Student: The target is a bacterial pyrroloquinoline quinone biosynthesis protein: MKRNSDFMLRDIAGEVVLVPTGQATQQFNGLITLNEVAAFIWKNLDEAGTREQLVKMILDEFEVDQKTAEADVDGFINALKEHDMIVE

The starting nanobody, numbered sequentially along its chain, is: EVQLAESGGGLVEPGGSLRLSCAASGRIFKIKEMGWGRQAPGKQRELVATIKKNKSIEYVDSVKGRFTISRDNAKNTVYLQMNSLKPEDTAVYYCNAMIVLSPNIKFESWGQGTQVTVSS

Computed backbone of the complex, before any changes:
């Protein structure tokens, strides 16, 4: 899986946002704000490529247990899929 | 998805009043707060008023005491009562909503806008 290229990442005043472009503007007419964990997943999504690698990266970066890391990754990925923000 | 539909704009004389409405439909349970922004010709869009689900309210200073935001949670509708209108209030008024896509992702949605013109 990888990021939909119609969403451009920007750091604005310490907040990480996605700016919709191209066809994404048909669904989103404003900015999408990511918290710290979501921003980390998004930035590493193409390199990781898999759920399992993302979970591993979360465990290495954050002070969380396996179950929490899996829940965060799964919840975030499911939201991205629901809104066409990733390409399988 | 959440859809926002504005109504109530129009032409009014200075000192007059208008009441804007915005109905939300779709995935309304994801809405954290609603509000109004406006964009005058040649200017950037600015937030005017916001109201949270718990009815906590904020206004921009230029409209305090003249504009009143209210929310009917049963109808998923936000209202903007605009009194003592001035020519400088002329703008396209946009309904907005802050939508939670997940605990980690928020999205700000905007309506199509309704024109308010205050003409002397």
């Amino acid at each position: 899986m990888k990021r939909n290229s119609d969403f451009m990442l920007r750091d604005i005043a310490g907040e990480v946002v996605l700016v919709p472009t191209g066809q994404a503007t048909q669904q989103f007419n404003g900015l999408i704000t990511l918290n710290e964990v979501a921003a980390f997943i998004w930035k590493n999504l193409d390199e990781a490529g898999t759920r399992e690698q993302l979970v591993k990266m979360i465990l290495d970066e954050f002070e969380v247990d396996q179950k929490t890391a899996e829940a965060d990754v799964d919840g975030f990925i499911n939201a991205l899929k629901e809104h066409d923000m990733i390409v399988e | 998805e959440v859809q926002l539909a504005e109504s109530g704009g129009g032409l009014v004389e200075p000192g007059g009043s208008l009441r804007l409405s915005c109905a939300a439909s779709g995935r309304i349970f994801k809405i954290k707060e609603m509000g109004w922004g406006r964009q005058a010709p040649g200017k950037q869009r600015e937030l005017v008023a916001t109201i949270k689900k718990n009815k906590s309210i904020e206004y921009v200073d230029s409209v305090k005491g003249r504009f009143t935001i209210s929310r009917d949670n049963a109808k998923n509708t936000v209202y903007l009562q605009m009194n003592s209108l001035k020519p400088e209030d002329t703008a396209v008024y946009y309904c907005n909503a802050m939508i939670v896509l997940s605990p980690n992702i928020k999205f700000e949605s905007w309506g199509q806008g309704t024109q308010v013109t205050v003409s002397s």

Tutor: All the structures and binding effects we discuss are computed predictions, not measurements.

Student: What does mutating the binder's glutamate 108 to aspartate do to binding? This CDR3 residue shares a backbone hydrogen bond with target Leu31.

Tutor: Nothing notable; predicted binding holds steady, and the parent sequence stays. Aspartate keeps the bond, which needs only main-chain atoms.

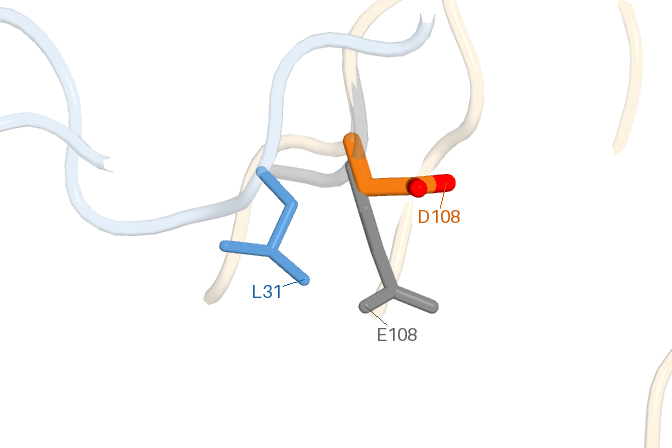
Glutamate 108 to aspartate near target Leu31, with the old side chain gray, the new one orange and target residues blue. Each close-up shows one of several predicted models, with close polar atoms joined by dashes; the text counts only contacts that most of the models share.

Student: Do lysine 30 to tyrosine and proline 103 to threonine together make the association less stable? Lys30, in CDR1, has no lasting target contact, and Pro103, in CDR3, grazes target Asn35.

Tutor: Yes, the modelled association becomes less stable, so both are dropped. No reliable pose emerges to show why, or which mutation is responsible.

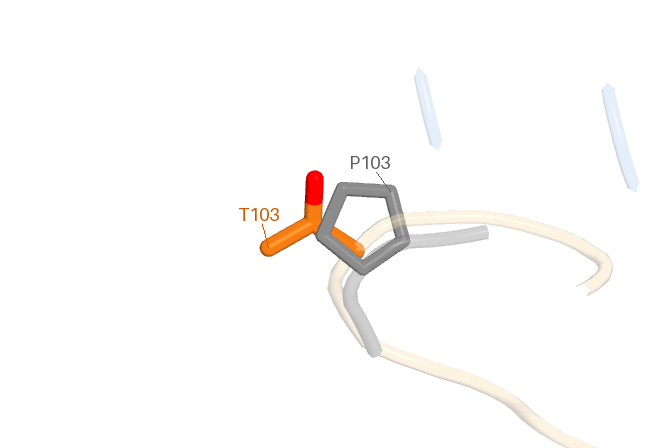
Proline 103 to threonine, with no target residue near enough to draw.

Student: Before I put arginine 27 to tyrosine on the order sheet, does it hurt binding? This CDR1 arginine just brushes target Glu82.

Tutor: Yes, predicted binding suffers, and Arg27 stays. The variant's placement is uncertain, but losing a positive charge near that acidic side chain may matter.

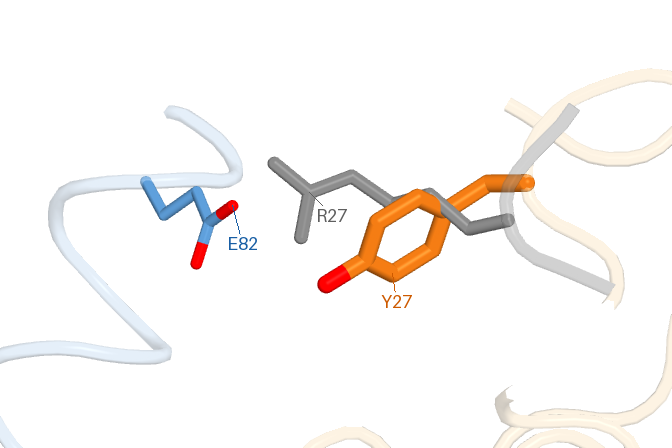
Arginine 27 to tyrosine near target Glu82.

Student: Suppose someone combines arginine 27 to tyrosine with isoleucine 105 to threonine. Is that an upgrade? Ile105, in CDR3, rests against target Leu34 and Phe76.

Tutor: No, a large predicted downgrade, with no dependable pose, and it is discarded. The drop exceeds that for Tyr27 alone, suggesting that a small, polar threonine suits this hydrophobic patch poorly.

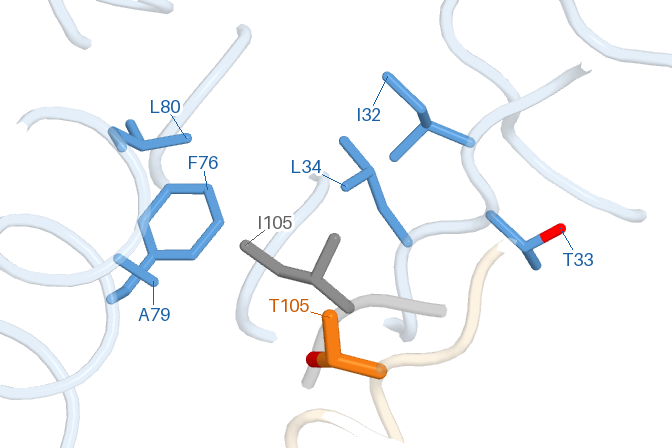
Isoleucine 105 to threonine, overlaid on the parent's pose near target Leu34 and Phe76.

Student: Can isoleucine 105 to methionine, at that same patch, be regarded as beneficial for engaging the target?

Tutor: Yes, it is predicted to be beneficial, and this variant becomes the parent sequence. Methionine retains target Leu34 and Phe76 and adds Ile32, Ala79, Leu80 and Met85. Its longer, flexible chain probably fills more of the hydrophobic space between the target's strand and helix.

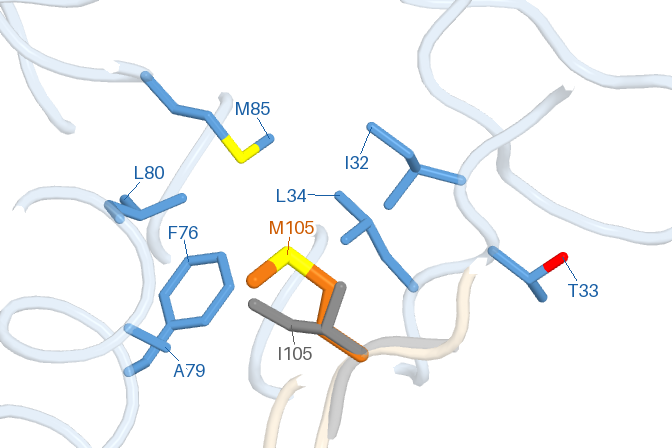
Isoleucine 105 to methionine among target Ile32, Leu34, Phe76, Ala79, Leu80 and Met85.

Student: With Met105 in the binder, what does glutamate 108 to aspartate do? The glutamate's backbone still pairs with target Leu31.

Tutor: Computed binding hardly moves, so Glu108 stays. The shorter side chain again leaves that pairing intact.

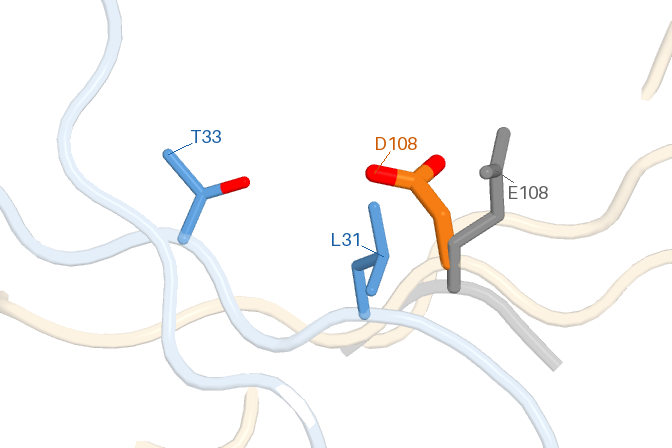
Glutamate 108 to aspartate near target Leu31 and Thr33.

Student: Does asparagine 104 to glycine destabilize the association? This CDR3 residue lies against target Asn35, and their backbones share a hydrogen bond.

Tutor: No, predicted stability is about the same, and the parent sequence is unchanged. Glycine loses the packing but keeps the bond, suggesting that the asparagine side chain contributes little.

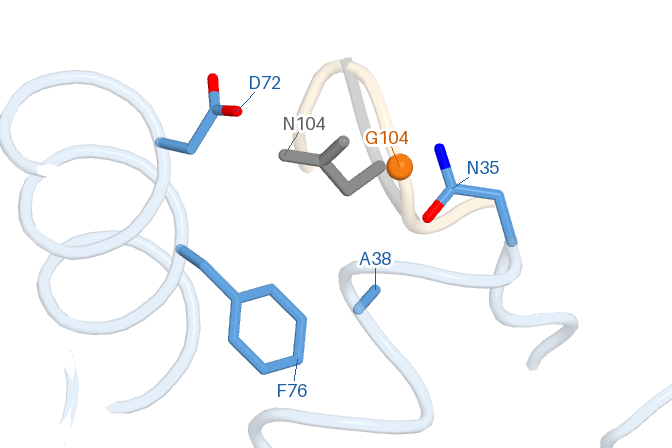
Asparagine 104 to glycine near target Asn35, Ala38, Asp72 and Phe76.

Student: Before I order leucine 101 to lysine, does it hurt binding? Leu101, in CDR3, sits against target Phe28 and His83.

Tutor: Yes, predicted binding suffers badly, so leucine stays. There is no trustworthy pose to inspect, but placing a charge against those rings probably means shedding water with little in return.

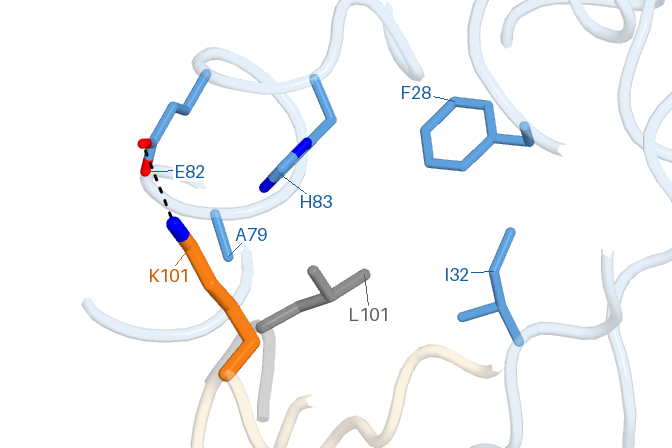
Leucine 101 to lysine near target Phe28, Glu82 and His83.

Student: Suppose someone swaps arginine 27 to phenylalanine and leucine 101 to tyrosine. Is that an upgrade? In this parent, Arg27 forms a salt bridge with target Glu82, while Leu101 meets the same two rings.

Tutor: No, a steep computed downgrade, and neither is kept. The variant has no convincing placement. Phenylalanine cannot form the salt bridge, and tyrosine may crowd the leucine's site, but their effects cannot be separated.

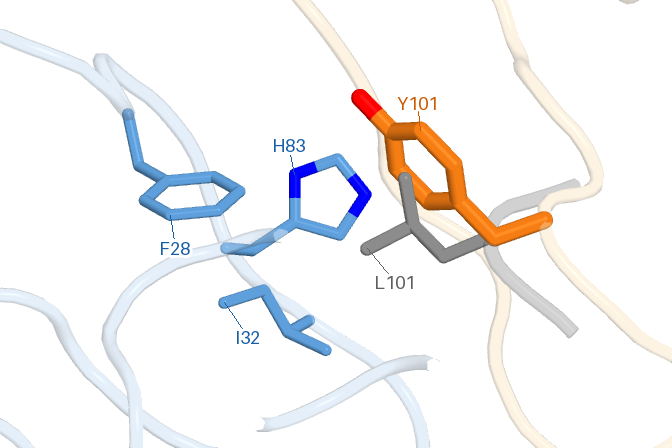
Leucine 101 to tyrosine near target Phe28, Ile32 and His83.

Student: Can asparagine 104 to valine plus glutamate 108 to glutamine be considered beneficial? The original residues pair with the backbones of target Asn35 and Leu31, respectively.

Tutor: No, the pair is predicted to be detrimental and is set aside. Both backbone bonds survive, and valine additionally touches target Ala38 and Phe76. Binder Ser109 gains a hydrogen bond to target Asn29, while the binder's framework residue Glu1 loses one to target His83. That loss or the removed charge might contribute; extra contacts alone guarantee nothing.

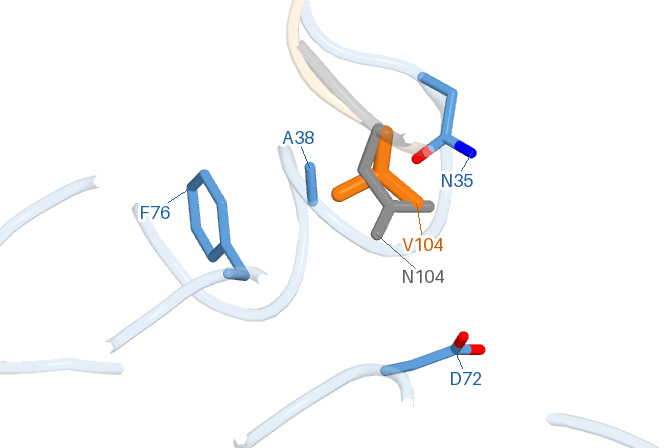
Asparagine 104 to valine near target Asn35, Ala38 and Phe76.

Student: What do methionine 98 to leucine and phenylalanine 107 to histidine do together? Both are in CDR3: Met98 has no persistent target contact, and Phe107 lies across target Phe28, Asn29, Gly30 and Ile32.

Tutor: They strengthen predicted binding, and both enter the parent sequence. Leu98 makes no stable contact either, while His107 keeps all those target neighbors except Asn29. A smaller, more polar ring may suit the loop's backbone, though this variant cannot assign credit to either mutation.

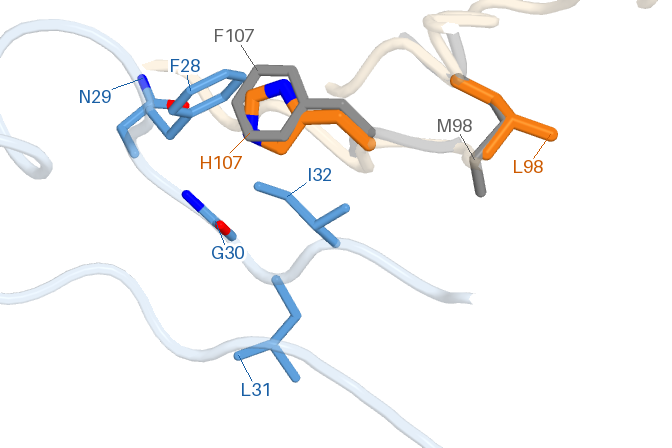
Phenylalanine 107 to histidine and methionine 98 to leucine, with target Phe28 through Ile32.

Student: Does proline 103 to threonine alone make the association less stable? The proline still only skims target Asn35.

Tutor: No, modelled stability is much the same, and proline stays. Threonine makes the same glancing contact. This hints that binder Tyr30 is the trouble in the earlier pair, although the parent sequence differs.

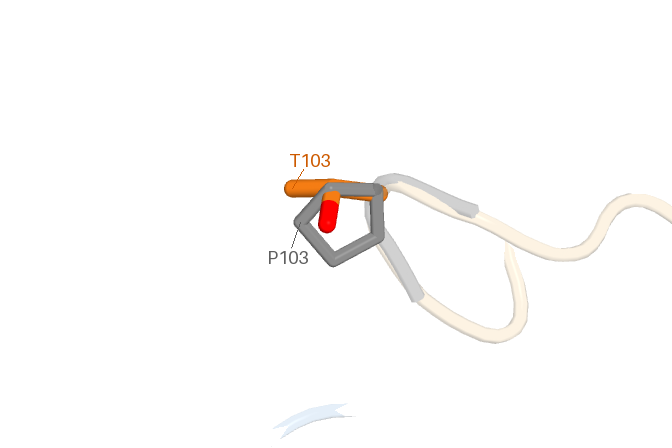
Proline 103 to threonine, with no target residue within drawing range.

Student: Before methionine 105 to phenylalanine goes on the order sheet, does it hurt? Met105 nestles among target Ile32, Leu34, Phe76, Ala79, Leu80 and Met85.

Tutor: Yes, binding is expected to suffer, so methionine remains. Phenylalanine touches the same residues, and binder Asn104 even gains contact with target Phe76, so the contacts don't explain the loss. Perhaps a rigid ring fits less comfortably than a flexible chain.

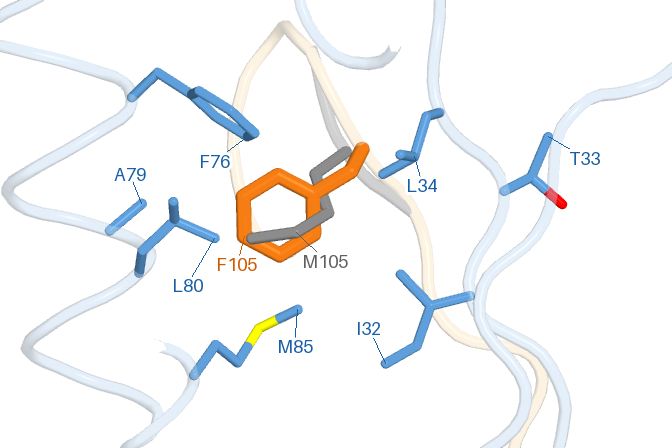
Methionine 105 to phenylalanine among target Ile32, Leu34, Phe76, Leu80 and Met85.

Student: Would histidine 107 to leucine be an upgrade? The histidine contacts target Phe28, Gly30 and Ile32.

Tutor: No, more of a wash in the predictions, and histidine stays. Leucine loses target Ile32, and binder Leu101 loses target Phe28. In possible compensation, binder Phe29 reaches target His83, and the binder's framework residue Trp110 gains a backbone-to-backbone hydrogen bond with target Asn29.

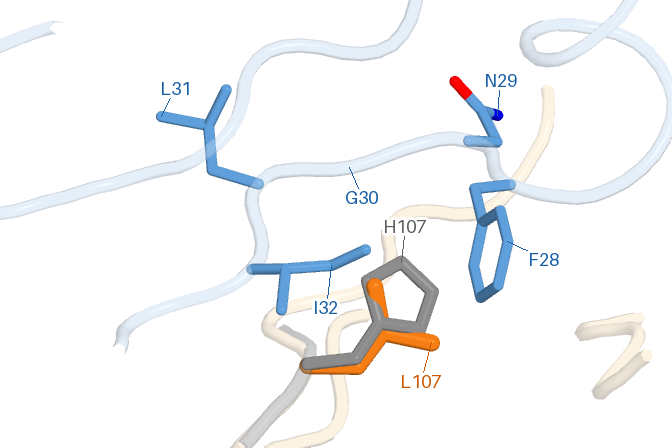
Histidine 107 to leucine near target Phe28, Gly30 and Ile32.

Student: Is arginine 27 to lysine with serine 102 to arginine beneficial for engagement? Arg27 has its salt bridge to target Glu82, and Ser102, in CDR3, lightly touches target Phe76 and Ala79.

Tutor: No, it is computed to be detrimental, and neither carries forward. Arg102 lies against target Gly75 and Ala79, hydrogen-bonding to the glycine's backbone, and binder Asn104 and Trp110 gain some packing. But Lys27 holds no steady contact, and binder Met105 loses target Leu80. Those losses may outweigh the gains; keeping a positive charge does not preserve the salt bridge here.

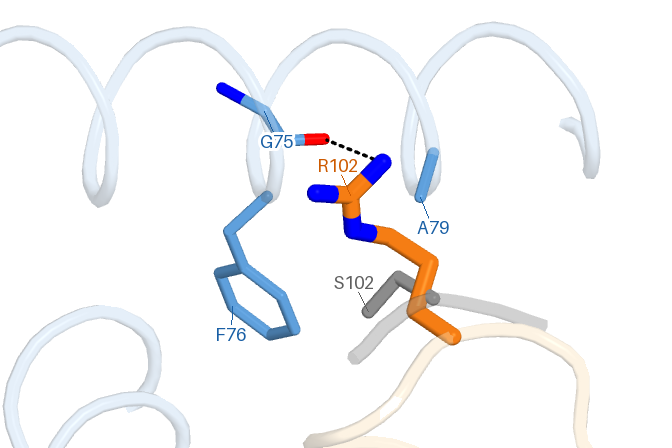
Serine 102 to arginine near target Gly75, Phe76 and Ala79.

Student: What does glutamate 108 to aspartate do in the binder carrying Leu98 and His107? The glutamate has its usual backbone bond to target Leu31.

Tutor: It strengthens predicted binding and joins the parent sequence. That bond persists, and binder Trp110 gains backbone pairing with target Asn29. The shorter side chain may help this stretch settle, but apparently only in context, since the same mutation is neutral in the earlier parents.

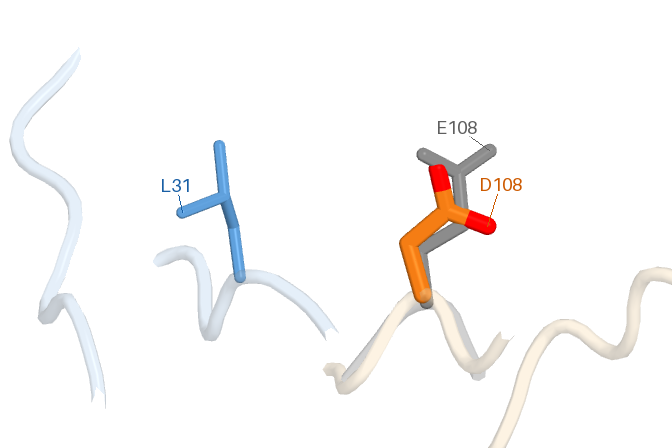
Glutamate 108 to aspartate beside target Leu31.

Student: Does changing histidine 107 to phenylalanine now make the association less stable? His107 still rests on target Phe28, Gly30 and Ile32.

Tutor: Yes, the predicted association becomes far less stable, so histidine is retained. Phenylalanine adds contact with target Asn29, as does binder Ser109 through a hydrogen bond. However, binder Trp110 loses its backbone pairing there, and binder Glu1 loses target Phe28 and His83. This variant isolates position 107, and suggests that the larger ring disturbs neighboring contacts in this parent.

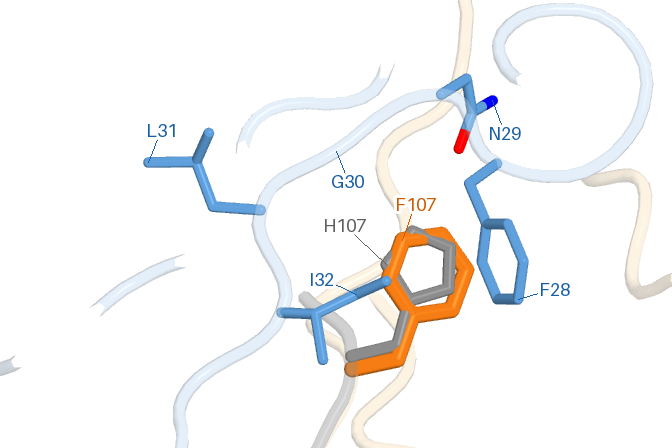
Histidine 107 to phenylalanine near target Phe28, Asn29, Gly30 and Ile32.

Student: Before I order leucine 101 to lysine in this parent, does it hurt binding? The leucine still touches target Phe28 and His83.

Tutor: Yes, computed binding suffers greatly, and leucine stays. Lysine keeps target His83 but loses Phe28, while binder Glu1 loses its packing against target Gln27 and Phe28 and its hydrogen bond to His83. Binder His107 gains a hydrogen bond to target Gly30, and binder Trp110 leans on target Asn29, but these apparently cannot replace what a nonpolar side chain provides.

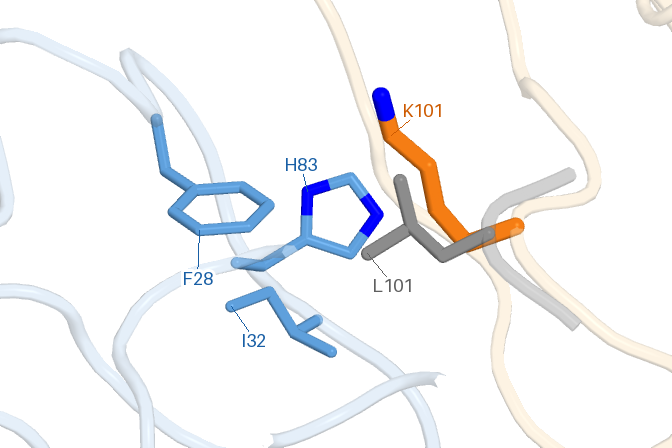
Leucine 101 to lysine near target Phe28, Ile32 and His83.

Student: Which design comes out best overall?

Tutor: The one combining methionine 98 to leucine, isoleucine 105 to methionine, phenylalanine 107 to histidine and glutamate 108 to aspartate. Its predicted binding is far better than the starting design's, with moderate confidence in the modelled interface. Its sequence is: EVQLAESGGGLVEPGGSLRLSCAASGRIFKIKEMGWGRQAPGKQRELVATIKKNKSIEYVDSVKGRFTISRDNAKNTVYLQMNSLKPEDTAVYYCNALIVLSPNMKHDSWGQGTQVTVSS

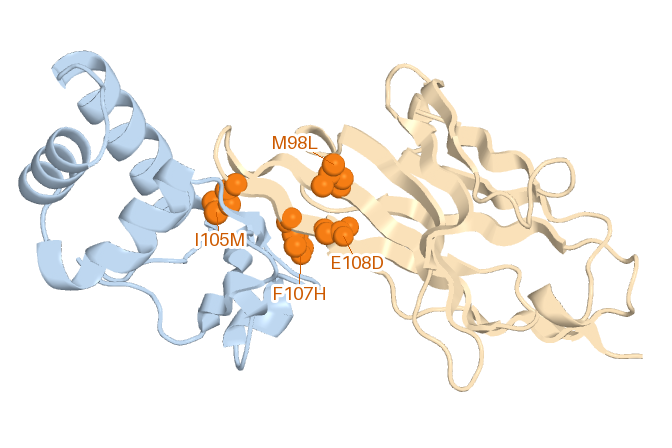
The whole final complex, with the target pale blue, the binder pale orange and side chains that differ from the start as orange spheres.

Student: So what does this target want from a binder?

Tutor: The predictions favor a backbone running along the target's strand and adjoining loops, with binder residues 104, 106, 108 and 110 hydrogen-bonded to target Asn35, Thr33, Leu31 and Asn29, respectively. Among binder side chains, they favor a flexible, hydrophobic methionine at 105 between strand and helix, a nonpolar leucine at 101 against target Phe28 and His83, and an arginine at 27 reaching target Glu82. A compact histidine suits 107, where leucine does about as well alongside Glu108, and a short aspartate helps at 108 once Leu98 and His107 are present. Binder positions 103 and 104 tolerate threonine and glycine, respectively.

They disfavor lysine at 101, tyrosine at 27, and phenylalanine at 105 or, in the final design, 107. Threonine at 105 also looks unsuitable, though it appears only in a pair. Several poorer variants lose the hydrogen bond from binder Glu1 to target His83, so the predictions also seem to favor mutations that leave this framework contact undisturbed.